# Swaps in a minibinder against peptide deformylase

The target is peptide deformylase from candidate phyla bacteria.

Target sequence: MIYLHMTKGMKILTIEDPKEEKILREKSTSVQEKELKNKEFQQFLDDLLQTAIESEEPAGGLASPQVGILKRVFYILNYDTDKWELFINPIVEPVGFKKKAIAEACLSIPNREGKVERNYRVKVKYIDRYGNRKTKKYEDLNAISIQHENDHLEGILFTDKILEE

Starting binder sequence: DETLEQKKKRLLRLAKWLKRRLLRSIEAAGGPGADPIVIAWYETIKKVIELLEKTDSEEEVAAYRKIVTDIMKEVFIQF

Folding the sequences together gives this model.
Amino acid sequence: MIYLHMTKGMKILTIEDPKEEKILREKSTSVQEKELKNKEFQQFLDDLLQTAIESEEPAGGLASPQVGILKRVFYILNYDTDKWELFINPIVEPVGFKKKAIAEACLSIPNREGKVERNYRVKVKYIDRYGNRKTKKYEDLNAISIQHENDHLEGILFTDKILEE
Amino acid sequence: DETLEQKKKRLLRLAKWLKRRLLRSIEAAGGPGADPIVIAWYETIKKVIELLEKTDSEEEVAAYRKIVTDIMKEVFIQF
């Protein structure tokens, strides 16, 4: 038993499979506070992180729908701290009017990239894995990452937002 | 809690990926006719990879990470 409790990577769903694309287009549901006490849910959080870390292509984030679990959960890699951060039931609000457009790609959309305009700054209200409420502000790449992953929770893909030339 | 070696491995993966992305951009522009800044970024990333493989300094790894992420902010990000 003690030697069988290891984190493991999960399959990342892609739009190349129509059944997987249907899942990626669904809206995710909120995590209930009692779910946080569930051992299997906590294991899922660890497995989701491991999936992001071990992805064949480097990733700056991963949302729960991308592994077929339609819960409002995602991770980002914070490029300023070099640490992964977990967001449960996030509410993402723009701060100010500054925008930034950069080329984006997604693990769930192989062989596509495109320029997407995002808010340069956001405020995020969320809970951590222990149920503590958090509010933090993010900017630049971290804000872009958060908005990209948060869109997955709505079934929105970056290809919906690519800027036309 | 990541060890220095784990941090280096992760940064090497990122730097190597960024190198390939920059090279594709240079090739798409016809090689020598590519934007000099993109060529300079590519050469910088190549040197960073060499230095990163040899260092045992956490301070140097942090500095190399900043160089990689600063260049990445100008080019591309994957989620």

All structures and outcomes here are computed predictions, not experimental measurements.

## p.Thr69Phe + p.Phe79Val

Q: Does p.Thr69Phe + p.Phe79Val make the starting binder stickier to the target?

A: No, it is predicted to be about equally sticky. Binder Thr69 only grazes target Tyr79, whereas Phe69 rests against it. At the binder's tip, Val79 keeps Phe79's contacts with target Ser145 and His148 but loses Glu104, Ile144 and a backbone hydrogen bond to Leu107. The swaps may offset each other, or both may matter little. Neither is kept.

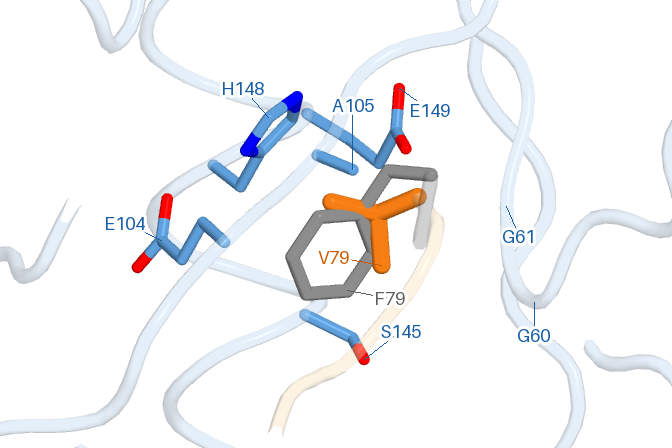
The p.Phe79Val swap near target Glu104, Ser145 and His148, with the old side chain gray, the new one orange and target residues blue. Only one of the repeated predictions is pictured each time, with dashes for its possible hydrogen bonds; a bond that most other predictions lack is treated as absent in the text.

## p.Lys73Phe

Q: Where does p.Lys73Phe belong: stronger binder, weaker binder, or no change?

A: Weaker binder, by prediction. Binder Lys73 lies against target Leu141, but the mutant cannot be placed reliably, so no new contacts explain the loss. The starting design stays.

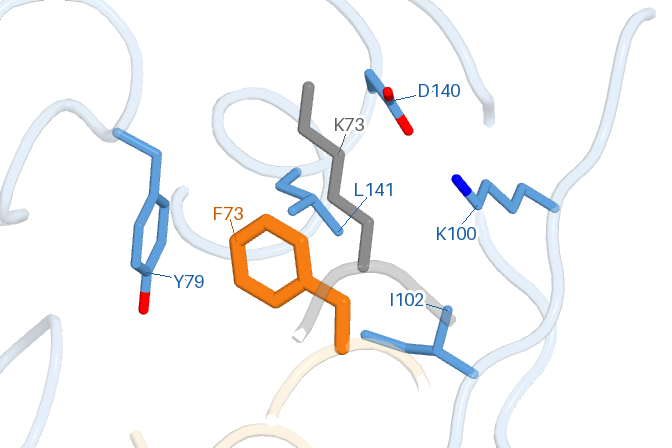
The p.Lys73Phe swap near target Lys100, Asp140 and Leu141.

## p.Ile77Tyr + p.Gln78Arg

Q: How would you characterise the effect of p.Ile77Tyr + p.Gln78Arg on binding?

A: Unfavourable: predicted binding suffers. Binder Ile77 pairs its backbone with target Ala103 and Ala105, while binder Gln78 hydrogen-bonds to the target backbone at Pro58 and Gly60. Larger side chains may not fit this closely held strand, although the mutant's placement is too uncertain to tell. Both swaps are dropped.

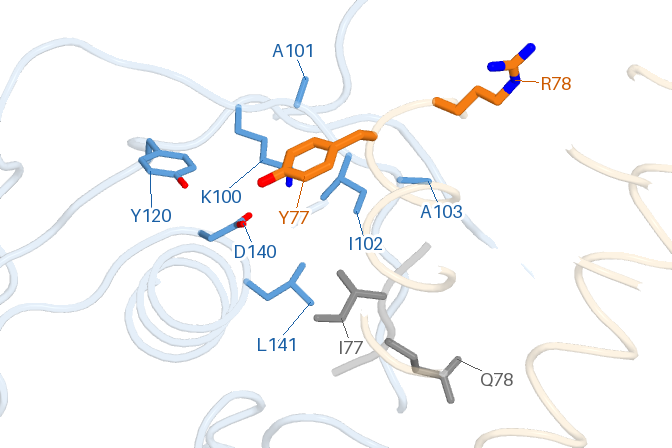
The p.Ile77Tyr + p.Gln78Arg mutant laid onto the earlier pose, near target Ile102, Ala103 and Leu141.

## p.Phe79Gly

Q: Would you expect p.Phe79Gly to destabilise the complex?

A: No, modelled stability stays about the same. The binder loses its ring contacts with target Glu104, Ile144, Ser145 and His148 but keeps backbone bonds to Ala105 and Leu107. Binder Ile77 now reaches target Glu104 and Ile144, and binder Lys73 forms a salt bridge with target Asp80, which may compensate. The swap is not kept.

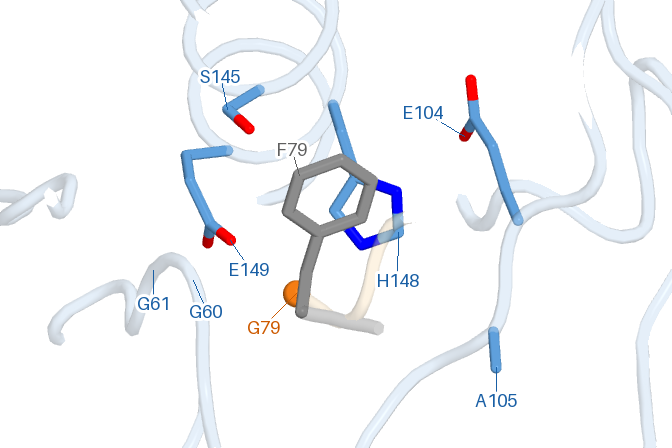
The p.Phe79Gly swap near target Glu104, Ala105, Ser145 and His148.

## p.Val75Phe + p.Phe76Gly

Q: Say the binder carries p.Val75Phe + p.Phe76Gly. Gain, loss, or no real change in binding?

A: A predicted gain. Binder Phe76 lies against target Ala103, Ala105 and Glu113, whereas Gly76 makes a backbone hydrogen bond with Ala103. Binder Val75 only skims the target, and Phe75 finds no lasting partner. Elsewhere, binder Leu14 and Met72 gain contacts with target Pro58 and Leu141, respectively. Losing the ring at 76 may let the backbones approach, but neither swap is tested alone. This mutant becomes the best design so far.

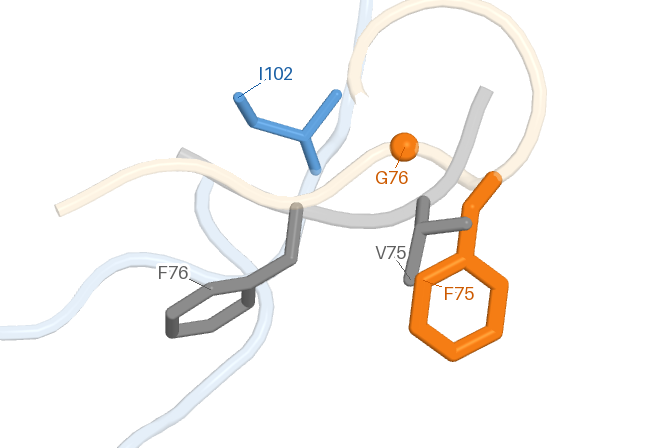
The p.Val75Phe + p.Phe76Gly swaps near target Ile102, with the old binder laid onto the new pose.

## p.Arg13Lys

Q: Does p.Arg13Lys make this binder stickier?

A: Yes, it is predicted to be stickier. In the binder's first helix, Arg13 hydrogen-bonds to the backbone of target Ile53. Lys13 bonds to the backbone of target Ser55 instead and leans on Pro58. Lysine keeps the positive charge, and its flexible carbon chain may suit the proline ring in this pose. The swap is carried forward.

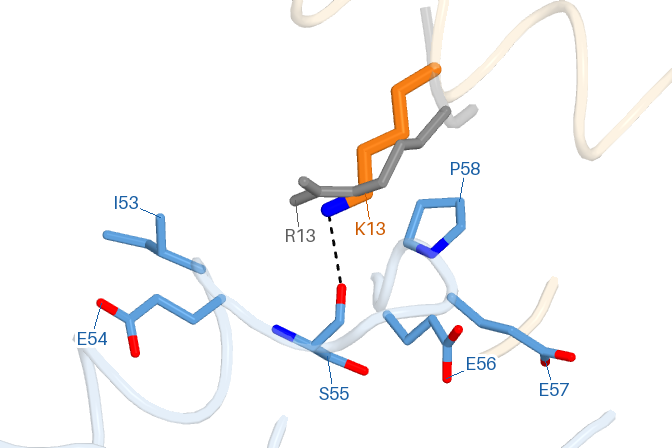
The p.Arg13Lys swap near target Ile53, Ser55 and Pro58.

## p.Lys73Leu

Q: Which bin fits p.Lys73Leu: stronger binder, weaker binder, or no change?

A: No change is predicted. Like Lys73, binder Leu73 touches target Leu141, though a backbone hydrogen bond to target Lys100 disappears. An aliphatic chain seems able to replace lysine here, perhaps helped by small rearrangements elsewhere. Lys73 stays.

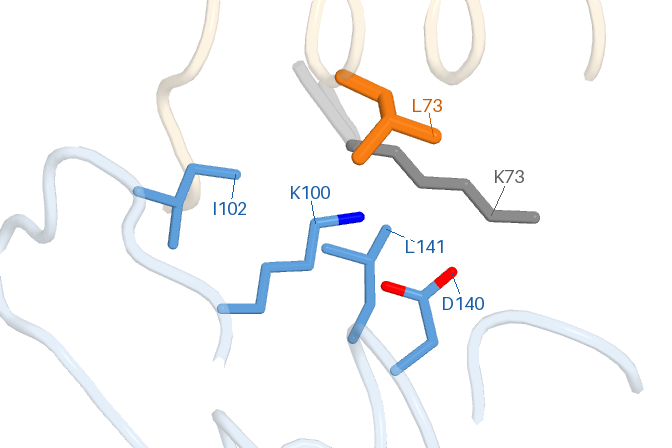
The p.Lys73Leu swap near target Lys100, Asp140 and Leu141.

## p.Thr69Ile

Q: What is the effect of p.Thr69Ile on binding?

A: Favourable: computed binding improves. Thr69, in the binder's third helix, hardly reaches target Tyr79 and Leu141, whereas Ile69 settles against the tyrosine. Isoleucine keeps threonine's branching but is larger and nonpolar, which plausibly suits the aromatic ring. The earlier Phe69 also reaches that ring without a net gain, but it comes with a second swap. Ile69 is kept.

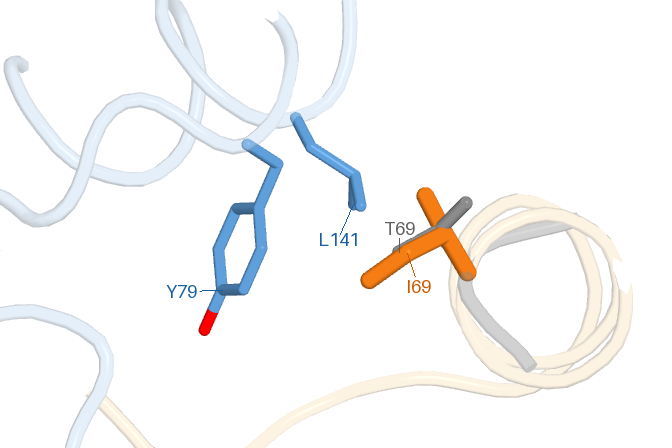
The p.Thr69Ile swap near target Tyr79 and Leu141.

## p.Lys73His

Q: Would you expect p.Lys73His to destabilise the complex?

A: Yes, the complex is predicted to be far less stable. Binder His73 still touches target Leu141 but loses lysine's contact with Asp140 and backbone hydrogen bond to Lys100. Leucine also lacks that bond and is tolerated, so the contacts do not fully explain the drop. Since phenylalanine fares poorly too, rings may fit badly here. Lys73 stays.

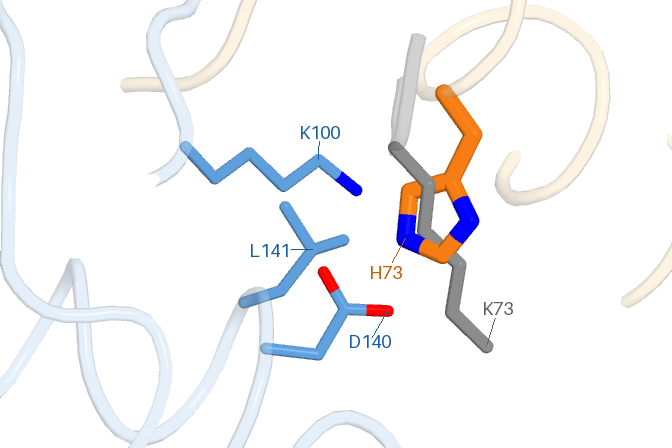
The p.Lys73His swap near target Lys100, Asp140 and Leu141.

## p.Met72Glu + p.Phe75Tyr

Q: Suppose p.Met72Glu + p.Phe75Tyr goes into the binder. Gain, loss, or no real change?

A: A large predicted loss. Binder Met72 spans target Tyr79 and Leu141, while Glu72 touches and hydrogen-bonds to the tyrosine but leaves the leucine. Binder Tyr75 lacks the backbone bond that Phe75 by now makes with target Ala103. A charge on this nonpolar patch may be costly, though either swap could be responsible. Neither is kept.

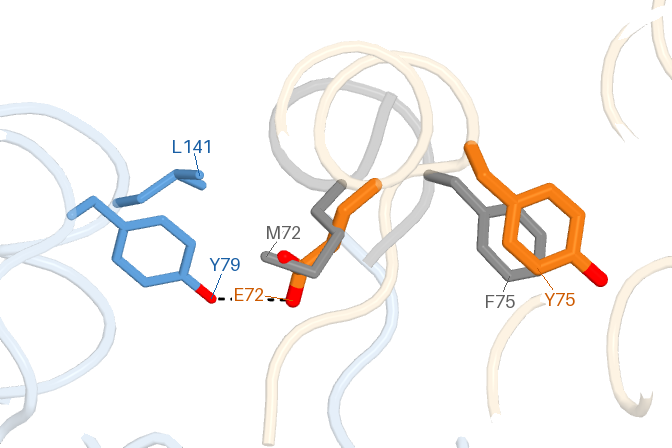
The p.Met72Glu + p.Phe75Tyr swaps near target Tyr79 and Leu141.

## p.Phe79Ala

Q: Does p.Phe79Ala make the binder stickier?

A: Yes, stickier in the prediction. Binder Phe79 contacts target Glu104, Ile144, Ser145 and His148 and pairs with the Ala105 backbone. Ala79 gives these up to rest on target Pro58, while binder Lys13 and Gln78 pick up target Glu57 and Ile102, respectively. The contacts do not readily explain the gain, but the ring appears dispensable in this setting. Ala79 joins the best design so far.

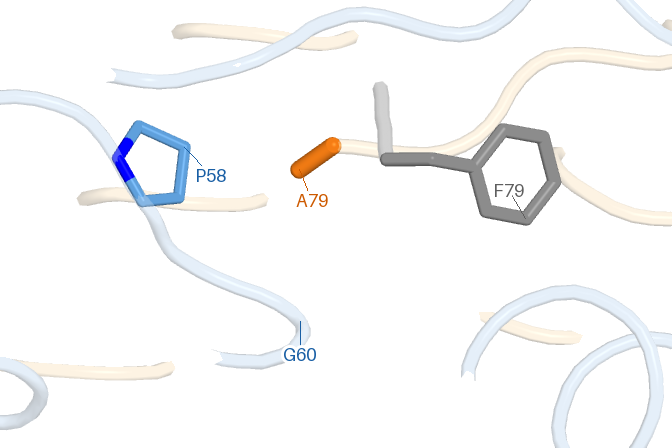
The p.Phe79Ala swap near target Pro58 and Gly60, with the old binder laid onto the new pose.

## p.Arg10Gln + p.Gly76Glu

Q: Does p.Arg10Gln + p.Gly76Glu sort as a stronger binder, a weaker binder, or no change?

A: Weaker binder, as modelled. Binder Arg10 touches target Leu77 and forms a salt bridge with Asp82, whereas neutral Gln10 bonds to the backbone of target Ile53. Binder Glu76 keeps the backbone bond to target Ala103 and adds contact with Ile102 and a salt bridge with Lys115. The lost charge pair may outweigh these additions, or a side chain at 76 may strain the strand. Both swaps are dropped.

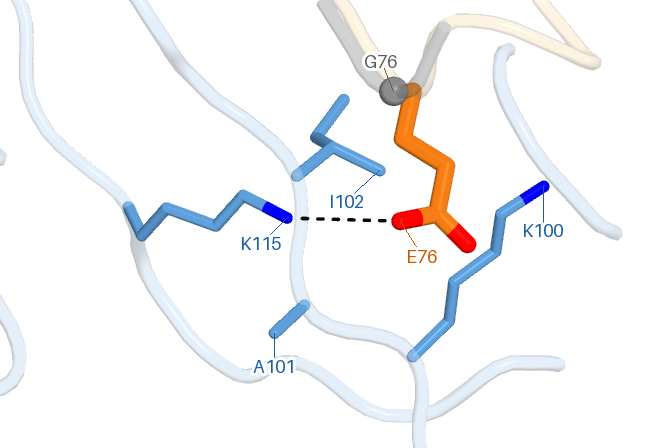
The p.Gly76Glu swap near target Ile102 and Lys115.

## p.Ile77Gly + p.Ala79Phe

Q: How would you characterise the effect of p.Ile77Gly + p.Ala79Phe?

A: Favourable: predicted binding improves. The pose shifts, and where binder Ile77 only leans on target Ala103, Gly77 pairs with the backbones of Ala103 and Ala105. Binder residue 79 leaves target Pro58, and its restored ring sits among Ile102, Glu104, Leu141, Ile144, Ser145 and His148. Binder Trp17 also gains target Glu57 and Ala105. Glycine may let the strand seat the ring better than before, though the swaps are not separated here. Both are carried forward.

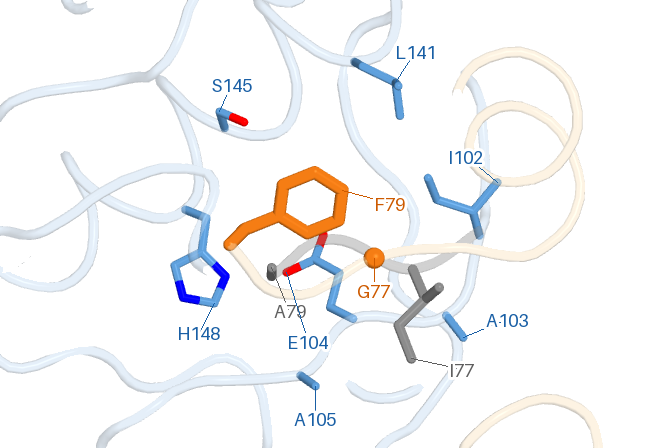
The p.Ile77Gly + p.Ala79Phe swaps near target Ala103, Ala105, Leu141 and His148, with the old binder laid onto the new pose.

## p.Lys13Arg

Q: Would you expect p.Lys13Arg to destabilise the complex?

A: No, computed stability is about the same. Binder Arg13 keeps the bond to the backbone of target Ser55 and trades contact with Pro58 for a bond to the Glu56 backbone. Binder Arg21 gains a salt bridge with target Glu57. Lysine's earlier advantage thus seems to depend on the surrounding design. Lys13 stays.

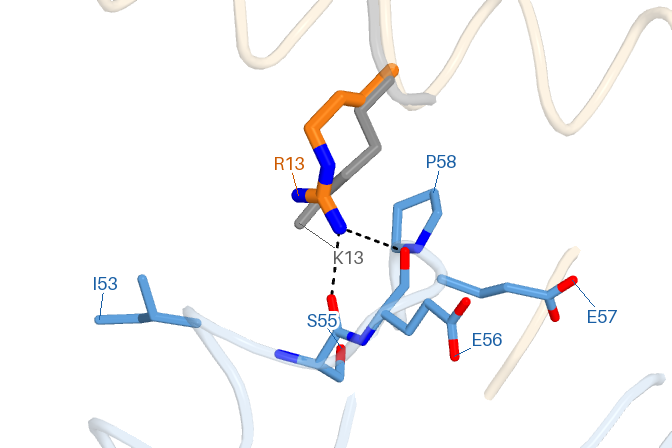
The p.Lys13Arg swap near target Ser55, Glu56 and Pro58.

## p.Gly76Leu + p.Phe79Gln

Q: Say the binder takes on p.Gly76Leu + p.Phe79Gln. Gain, loss, or no real change?

A: A large loss is predicted. Binder Gly76 now only brushes target Ile102 and Ala103, and Leu76 engages both. However, the pose shifts, and binder Gln79 leaves the phenylalanine's pocket to touch only target Ala103. Binder Trp17 and Met72 lose contacts too. The emptied pocket, the added bulk at 76, or both may be responsible. Neither swap is kept.

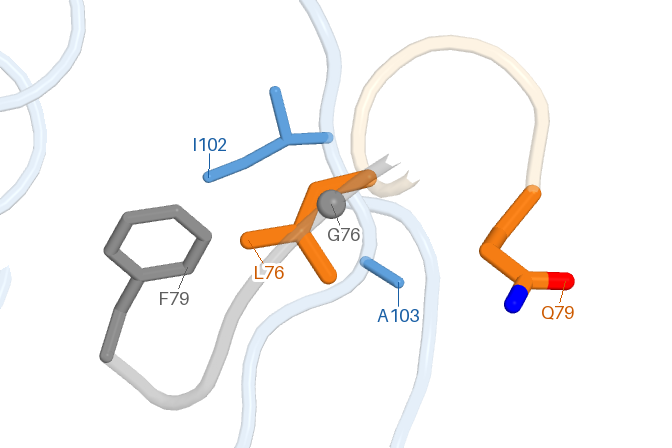
The p.Gly76Leu + p.Phe79Gln swaps near target Ile102 and Ala103, with the old binder laid onto the new pose.

## p.Glu74Asp + p.Phe79His

Q: Does p.Glu74Asp + p.Phe79His make the binder stickier?

A: No, it is predicted to be far less sticky. Binder residue 74 has little target contact in either form. The more polar His79 moves out of the pocket toward target Glu57, Cys106 and Leu107, and binder Gly77 and Gln78 lose hydrogen bonds to target Ala105 and Pro58, respectively. That rearrangement is a plausible cause, though aspartate could also weaken the binder's helix. Both swaps are dropped.

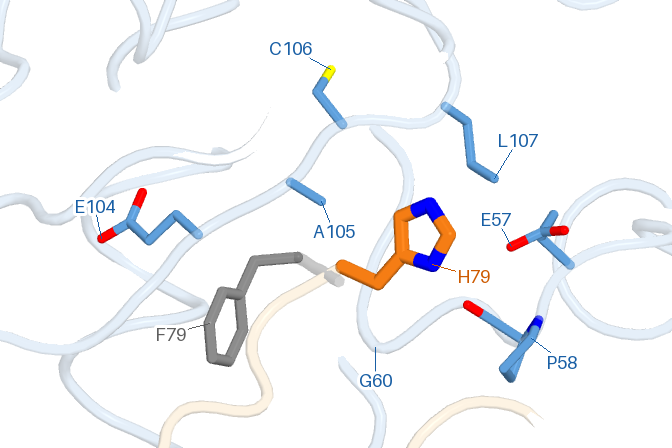
The p.Phe79His swap near target Glu57, Ala105, Cys106 and Leu107.

## p.Phe75Leu + p.Phe79Met

Q: Where does p.Phe75Leu + p.Phe79Met belong: stronger binder, weaker binder, or no change?

A: Weaker binder, by prediction. Binder Leu75 preserves the backbone bond to target Ala103. Binder Met79 stays in the pocket and adds a backbone bond to target Gly61, but misses Ile102 and Leu141. A slim chain may fill this space less well than a ring, although the swap at 75 could contribute. Neither is kept.

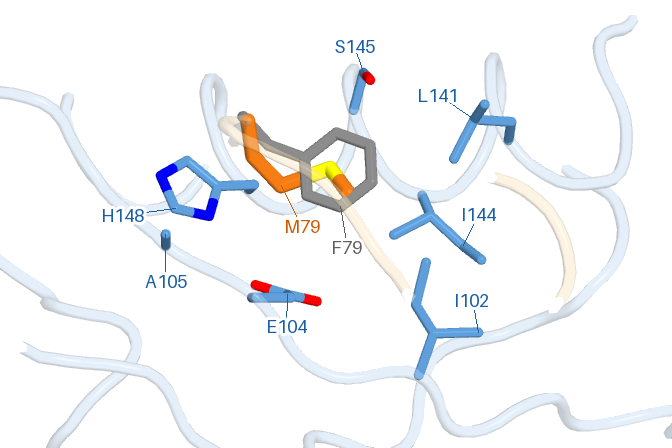
The p.Phe79Met swap near target Ile102, Leu141, Ile144 and His148.

## What this target wants from a binder

The best design overall carries p.Arg13Lys + p.Thr69Ile + p.Val75Phe + p.Phe76Gly + p.Ile77Gly. It is predicted to bind far better than the start, with a confidently modelled interface.

Final sequence: DETLEQKKKRLLKLAKWLKRRLLRSIEAAGGPGADPIVIAWYETIKKVIELLEKTDSEEEVAAYRKIVIDIMKEFGGQF

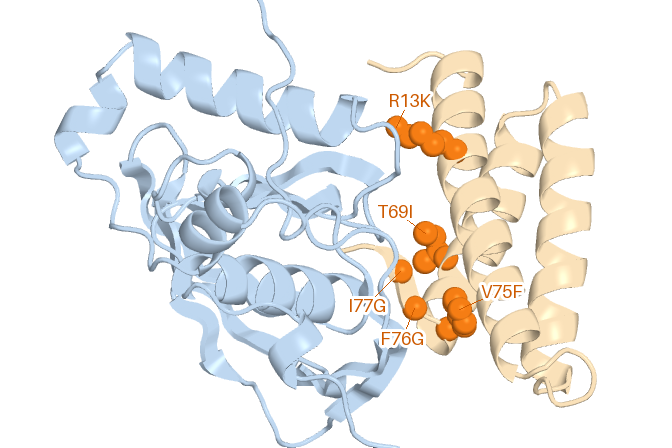
The final complex, with the target pale blue, the binder pale orange and side chains that differ from the start as orange spheres.

The predictions favour a binder whose residues 75 to 79 pair backbone to backbone with target Ala103, Ala105 and Gly60. Glycines at binder 76 and 77, followed by Gln78, suit this arrangement, although each glycine arrives with another swap. Alongside Gly77, binder Phe79 is favoured in the pocket by target Ile144 and His148. Alongside Ile77, that ring is dispensable and alanine does better.

On the binder's third helix, the predictions favour nonpolar Ile69 and Met72 against the patch formed by target Tyr79 and Leu141, with lysine or leucine at 73. On the first helix, the favoured design sets Arg10 against target Asp82, Arg21 and Arg24 against target Glu113, and Trp17 on target Pro58. Lysine or arginine at binder 13 donates a hydrogen bond to the backbone of target Ser55.

The clearest thing to avoid is a ring at binder 73. On the less direct evidence of paired swaps, the predictions also disfavour a negative charge at 72, loss of Arg10, bulkier residues at 76 to 78, and polar replacements for Phe79.